# Nanobody binder to topology modulation protein

Target, topology modulation protein from Enterococcaceae (possibly one domain of it): MNLQTSKRILIIGSPGSGKSTLAGILEKKLSLPVIHLDQINWKNNKETLSSQEFDEKLISILSSRVWIIDGNYNRTLELRIQAADTVIWLDFPRLLCVYRVLKRYILGKFRESSYGNPNRLEKEFISFIWHFNKTNKPNMLFLMKKYEKNCQFYQIKRPKEIKQLFV

Starting binder, a nanobody, numbered like the target straight along the chain: QVQLVESGGGSVQAGGSLRLSCAASGVIDDDGIMGWFRQAPGKQREFVAAIRAGRPFRYYADSVKGRFTITRDNAKNTMYLQMDSLKPEDTAVYYCNANLATSRFGPSKYWGQGTQVTVSS

Backbone model:
């Protein structure tokens, strides 16, 4: 794989696929800045940006000559693909993604200030991961075909294939 | 430094058309993104359409898809927004915007002064 000339890299994948980890590795190896979309979506600790505010901020970021963008945000996916020169899709098995999310939740956090029903929220999030391929993969395959002449696409189906990006 | 000047605004009846122009003074590099935003009275400014100078890139807000068309004339250094099938909801001040990839800390942002579009029922 030849990422040495890549300047605008988009990383896509289900929660639990390791997008942020890969973004950090590429930042170091390629000396490209990383933007995490979930971080820019927040005005403060309590509020997210409106769609209008998010779109304005995203267009400004996409105007930069170099970037690595980590995030899904399906509504803006086509916009981001059009601005990228390289797209890395972490298309890992859903069982692996669910396992990784559950492991991190169990090992990392009991600092819930939460009241109520974390199991319901967790079940909805796990269901999202479990059905990610049914809701997102067809659109991703369509966009890959639509933009194949403008952008390099890498579909990574197993975690061990990630090392091949650096050869 | 880039300066942006909008023109072409006005009043039309619903179903009509207008063409907005945004003339840029200064260099627009191939990676820059130019676009249109609009602000109706009492509302937040919202994205309308965007175009990149140096490669295929056109993106539209859902509210205007199929009705508005963004284009650019590189020789005149001018961007256009063709607005067809106008609705009263399109009434707003329309701003030209440019985001140029000239800074390592992010693009330089430029805004026009705005041009009024009024669509009567």

Every structure and every outcome below was computed, with binding judged from modelled complexes; nothing was measured.

## CDR1 and CDR3

The first mutant carried D31E and I33T in CDR1 and K109L in CDR3. Its predicted affinity, set against the starting design, came out behind. Neither binder could be placed on the target with confidence, so there were no contacts to explain the drop. E31 kept the negative charge of D31, T33 was more polar than I33, and L109 gave up a positive charge, but the three effects could not be separated. The start remained the best design so far.

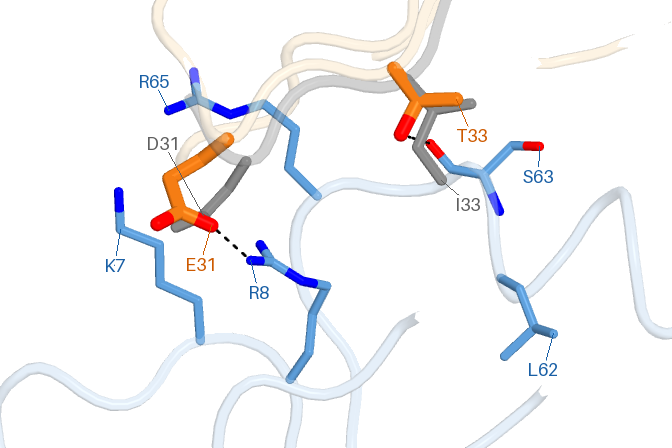
Close-up of D31E and I33T, with old side chains gray, new ones orange and target residues K7, R8, L62, S63 and R65 blue; the old binder is laid onto the new pose. Throughout, dashed lines are the polar contacts of just the one model drawn; the text counts only contacts that most of the models share.

In the N99R mutant, a single CDR3 substitution on the same start, predicted recognition of the target was poorer. R99 was longer than N99 and positively charged. Since neither version had a trustworthy placement, the contacts did not say why this hurt. The start was kept.

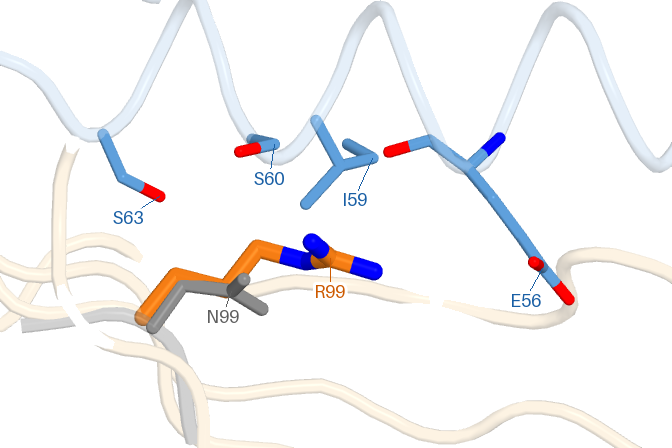
Close-up of N99R, with target residues E56, I59, S60 and S63.

Consider D29F in CDR1, F57Y in CDR2 and A101R in CDR3, made together on the start: the trio was predicted to worsen binding. It swapped a negative charge for an aromatic ring, added a hydroxyl to another ring, and put a long, charged side chain where a small one had been. With no reliable pose before or after, the loss could not be assigned to any of them. The start stayed in place.

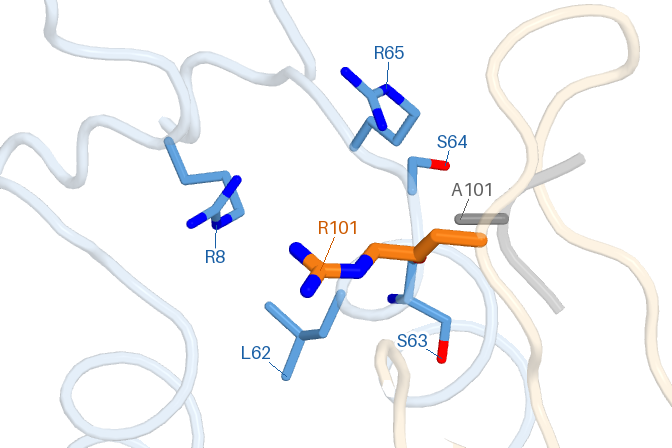
Close-up of A101R, with target residues R8, L62, S63, S64 and R65.

The affinity of the D31N mutant, another single CDR1 substitution on the start, was predicted to come out behind. N31 was close in size to D31 but had no charge. Again the target contacts were undefined on both sides, leaving the result unexplained. The start was still the best design so far.

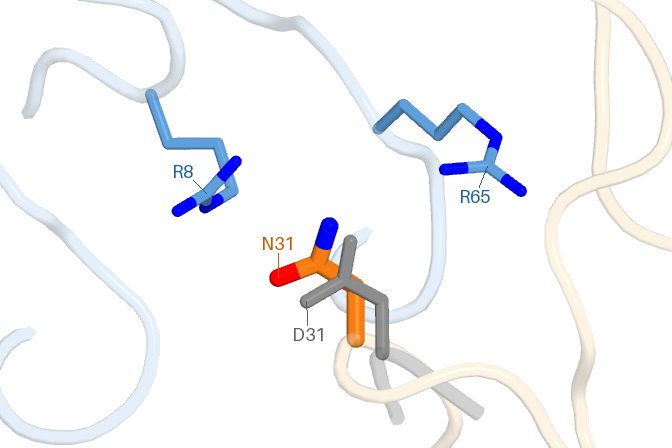
Close-up of D31N, with target residues R8 and R65.

In the mutant combining D31N with A101P and R104P, both in CDR3, predicted recognition of the target was better. A usable pose now appeared. N31 made only light contact with the target's R8, S63 and R65, P101 packed against S64 and R65, and P104 had no steady partner. D31N alone had lost ground, so the gain probably depended on one or both prolines, though the mutant did not show which. All three substitutions were carried forward.

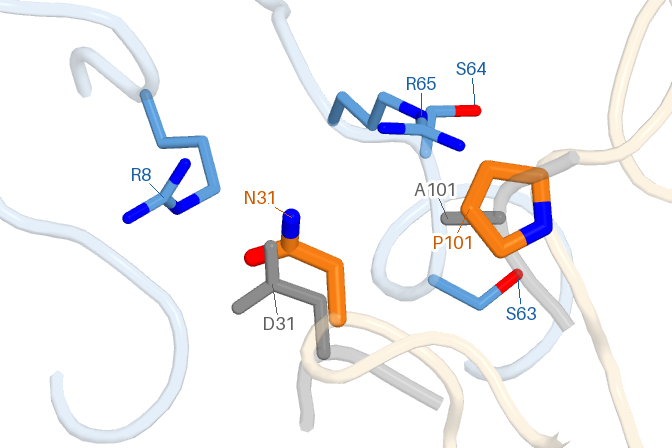
Close-up of D31N and A101P, with target residues R8, S63, S64 and R65.

Consider G32S in CDR1 with L100D and P107V in CDR3, built on that new best: together they were predicted to worsen binding by a large margin. Before, G32 and L100 had each lightly touched the target's S63, while P107 packed against S60 and S64. Afterwards none of these contacts could be placed. The charge on D100 was one possible cause, but the mutant did not isolate it. None of the three was kept.

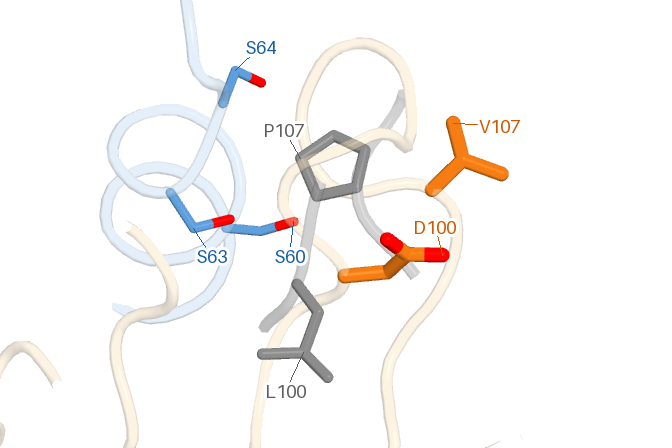
Close-up of L100D and P107V, laid onto the earlier design's pose, with target residues S60, S63 and S64.

The affinity of the D29E mutant, a CDR1 substitution, was predicted to come out far behind the best design so far. D29 had formed a salt bridge with the target's R65, and no dependable pose retained it. E29 had the same charge on a longer side chain, so charge alone was apparently not enough, and length probably mattered too. D29 stayed.

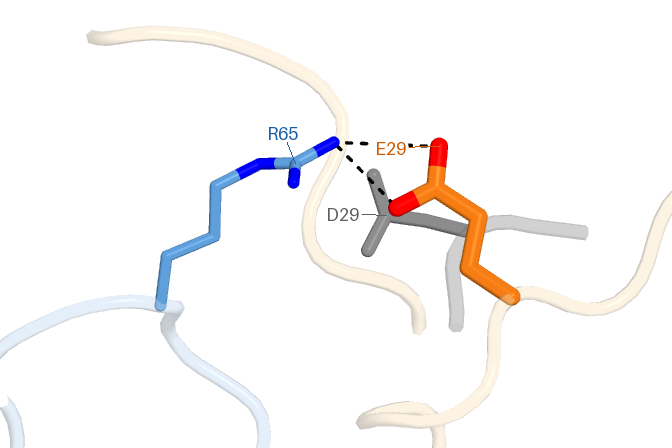
Close-up of D29E, with target residue R65.

## CDR2 against L79

In the Y59N mutant, a CDR2 substitution, predicted recognition of the target was much poorer. Y59 had packed against L79 on a target helix. N59 was smaller, polar and without a ring, and the complex lost its confident placement. The likeliest reason was the loss of nonpolar surface against the leucine. Y59 was retained.

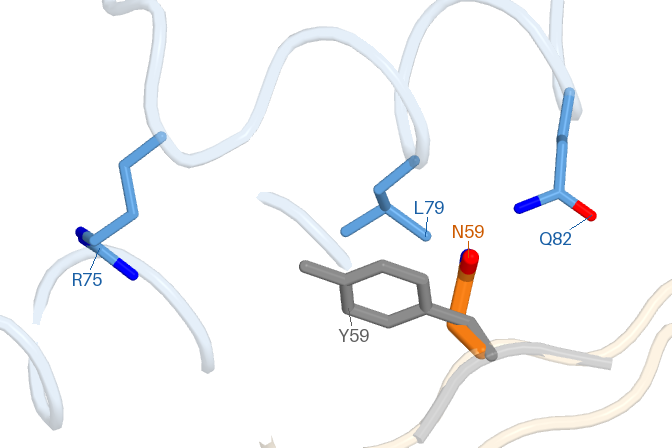
Close-up of Y59N, laid onto the earlier design's pose, with target residues R75, L79 and Q82.

Consider Y59F in CDR2 with L100Q and K109Y in CDR3, a trio predicted to worsen binding severely. Y59 had packed against L79, L100 had brushed S63, and K109 had formed a salt bridge with the target's E56; all three contacts went undefined. F59 kept the ring, while Y109 could not replace the positive charge facing E56. That charge loss may have contributed, but the blame could not be divided. The best design so far was unchanged.

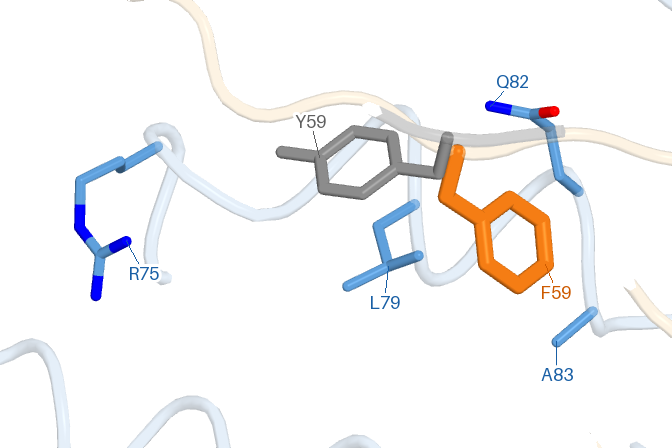
Close-up of Y59F, with target residues R75, L79, Q82 and A83.

## The R65 patch

The affinity of the P101W mutant, a CDR3 substitution, was predicted to come out far behind. P101 had packed against the target's S64 and R65. W101 was also nonpolar but much larger, and no reliable contact survived. Its bulk was probably too much for a spot that a compact side chain had filled. P101 stayed.

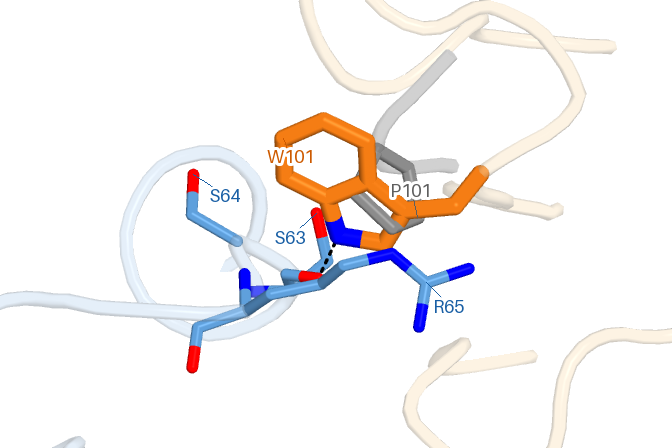
Close-up of P101W, with target residues S63, S64 and R65.

In the D29T mutant, back in CDR1, predicted recognition of the target was much poorer. The salt bridge from D29 to R65 was lost along with the confident pose. T29 had no charge to offer the arginine, which was the probable reason. D29 was kept once more.

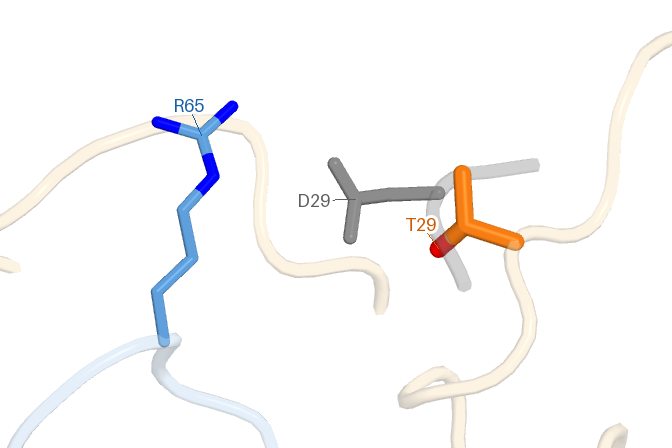
Close-up of D29T, with target residue R65.

## CDR2 against the target helices

Consider R52T, a CDR2 substitution that was predicted to worsen binding greatly. R52 had sat near the target's R8, a like charge, while its side chain hydrogen-bonded to the backbone of L62. T52 removed the charge, yet the interface was no longer placed with confidence. The shorter side chain probably could not replace the arginine's hydrogen bond, which seemed to matter more than any relief from repulsion. R52 remained.

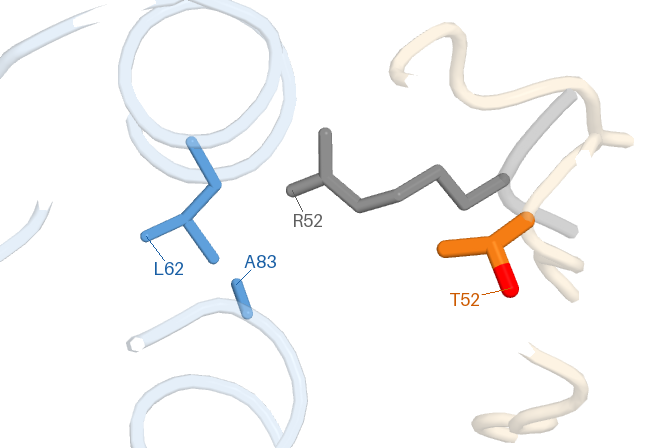
Close-up of R52T, with target residues L62 and A83.

The affinity of the F57W mutant, also in CDR2, was predicted to come out far behind the best design so far. F57 had packed against L79, Q82 and A83, and W57 held none of these contacts in a trustworthy pose. Both residues were aromatic, so the larger size of tryptophan was the more likely problem. F57 stayed.

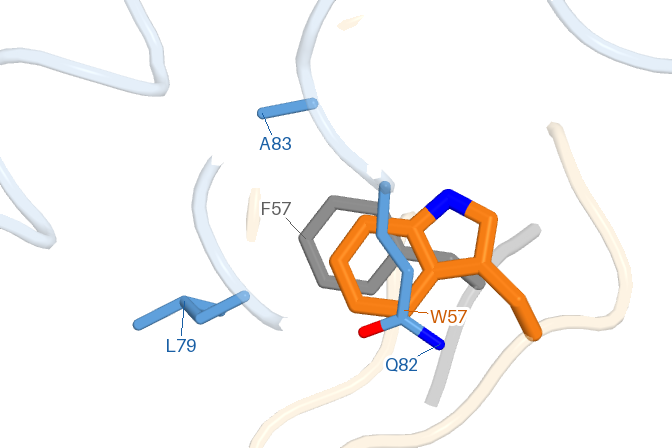
Close-up of F57W, with target residues L79, Q82 and A83.

## CDR3 against S64

In the P101N mutant, predicted recognition of the target was much poorer. The packing of P101 on S64 and R65 was no longer defined. N101 was compact but polar, so it probably made a poor substitute for proline's nonpolar surface. P101 was retained.

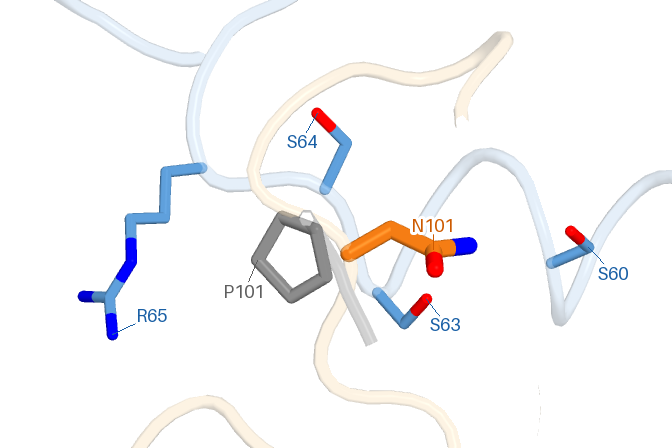
Close-up of P101N, with target residues S60, S63, S64 and R65.

Consider P107V on its own, a CDR3 substitution that was predicted to improve binding by a large margin. V107 packed against S60 and S64 just as P107 had, and the binder's F105 gained packing on the target's P33 and V66. The added nonpolar contact probably helped, although the model did not show how V107 brought it about. The earlier failure with G32S and L100D therefore could not be put down to P107V alone. V107 was carried forward.

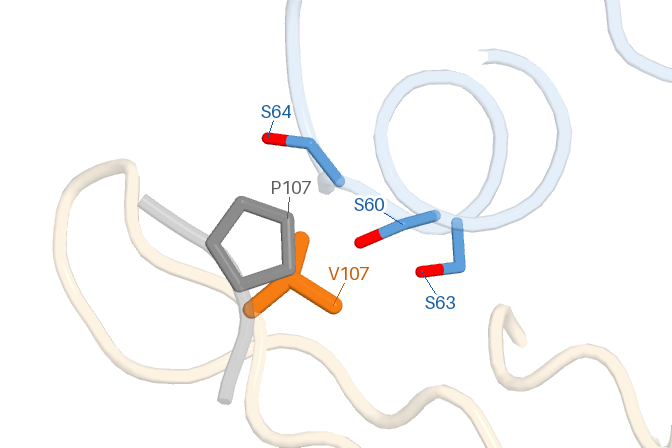
Close-up of P107V, with target residues S60, S63 and S64.

## CDR2 and CDR1

The affinity of the P56K mutant, a CDR2 substitution on the V107 design, was predicted to come out about even. P56 had no steady contact with the target, and K56 only grazed N150. So slight a contact probably added little, even with a new positive charge. P56 was kept.

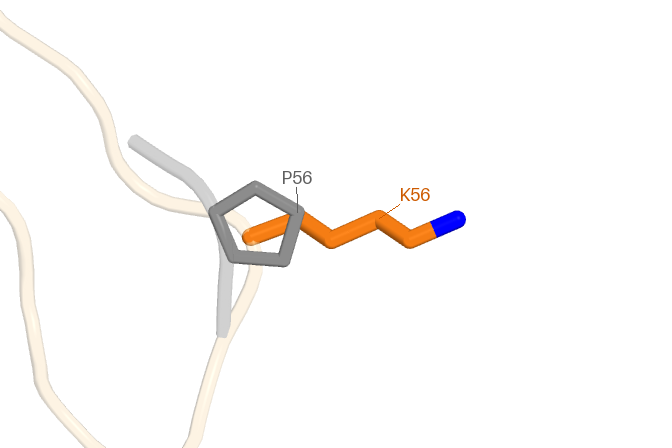
Close-up of P56K, with no target residue close enough to be drawn.

In the F57L mutant, predicted recognition of the target was better. L57 packed against the same three residues as F57, L79, Q82 and A83, and the side chain of R52 gained a hydrogen bond to the backbone of Q82. A smaller nonpolar side chain evidently sufficed here, which agreed with the poor showing of the bulkier W57. L57 was carried forward.

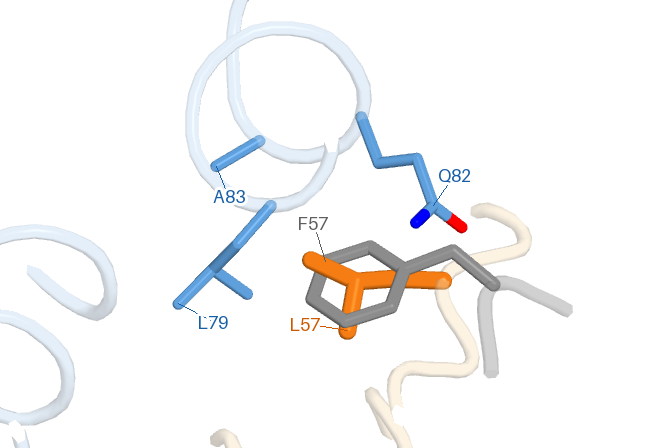
Close-up of F57L, with target residues L79, Q82 and A83.

Consider D30S in CDR1, which was predicted to leave binding about as it was. Neither D30 nor S30 made steady contact with the target, so losing the negative charge probably had little to act on. D30 stayed, and the L57 design remained the best.

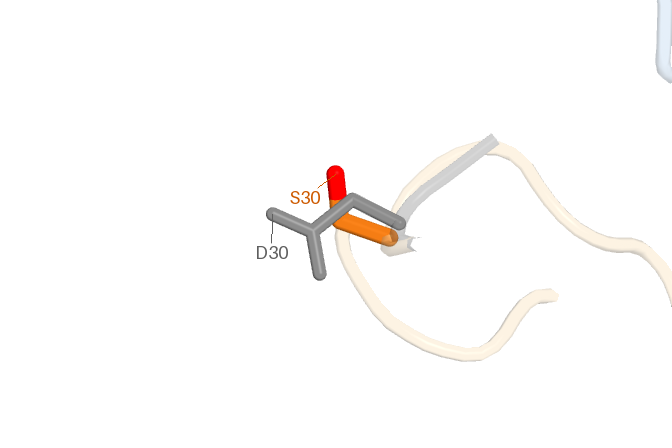
Close-up of D30S, with no target residue close enough to be drawn.

## The whole interface

The overall best design combined D31N, F57L, A101P, R104P and P107V, and was predicted to bind far better than the start: QVQLVESGGGSVQAGGSLRLSCAASGVIDDNGIMGWFRQAPGKQREFVAAIRAGRPLRYYADSVKGRFTITRDNAKNTMYLQMDSLKPEDTAVYYCNANLPTSPFGVSKYWGQGTQVTVSS

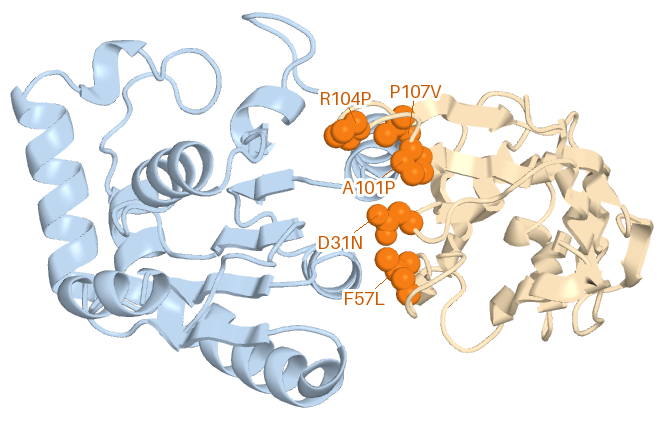
The whole final complex, target pale blue and binder pale orange, with the side chains that differ from the start as orange spheres.

The predictions favored a binder that met this target with a few well-matched charges around compact nonpolar packing. Position 29 called for aspartate opposite R65: glutamate and threonine each failed alone. Position 52 favored arginine, whose side chain bonded to the backbone of Q82 and A83 in the final model; threonine was a poor replacement. K109 paired with E56, as did the framework's R45, but K109 was only ever changed alongside other residues, so its importance was likely rather than shown.

Against L79, Q82 and A83, position 57 wanted a modest nonpolar side chain, with leucine ahead of phenylalanine and tryptophan to be avoided. Y59 was best left alone: asparagine failed there, while phenylalanine was tested only in company. In CDR3, proline at 101 suited S64 and R65 better than bulky tryptophan or polar asparagine, and valine at 107 suited S60 and S64. Positions 30 and 56 tolerated the one change tried at each. D31N was harder to judge, having lost alone and gained only beside the two prolines.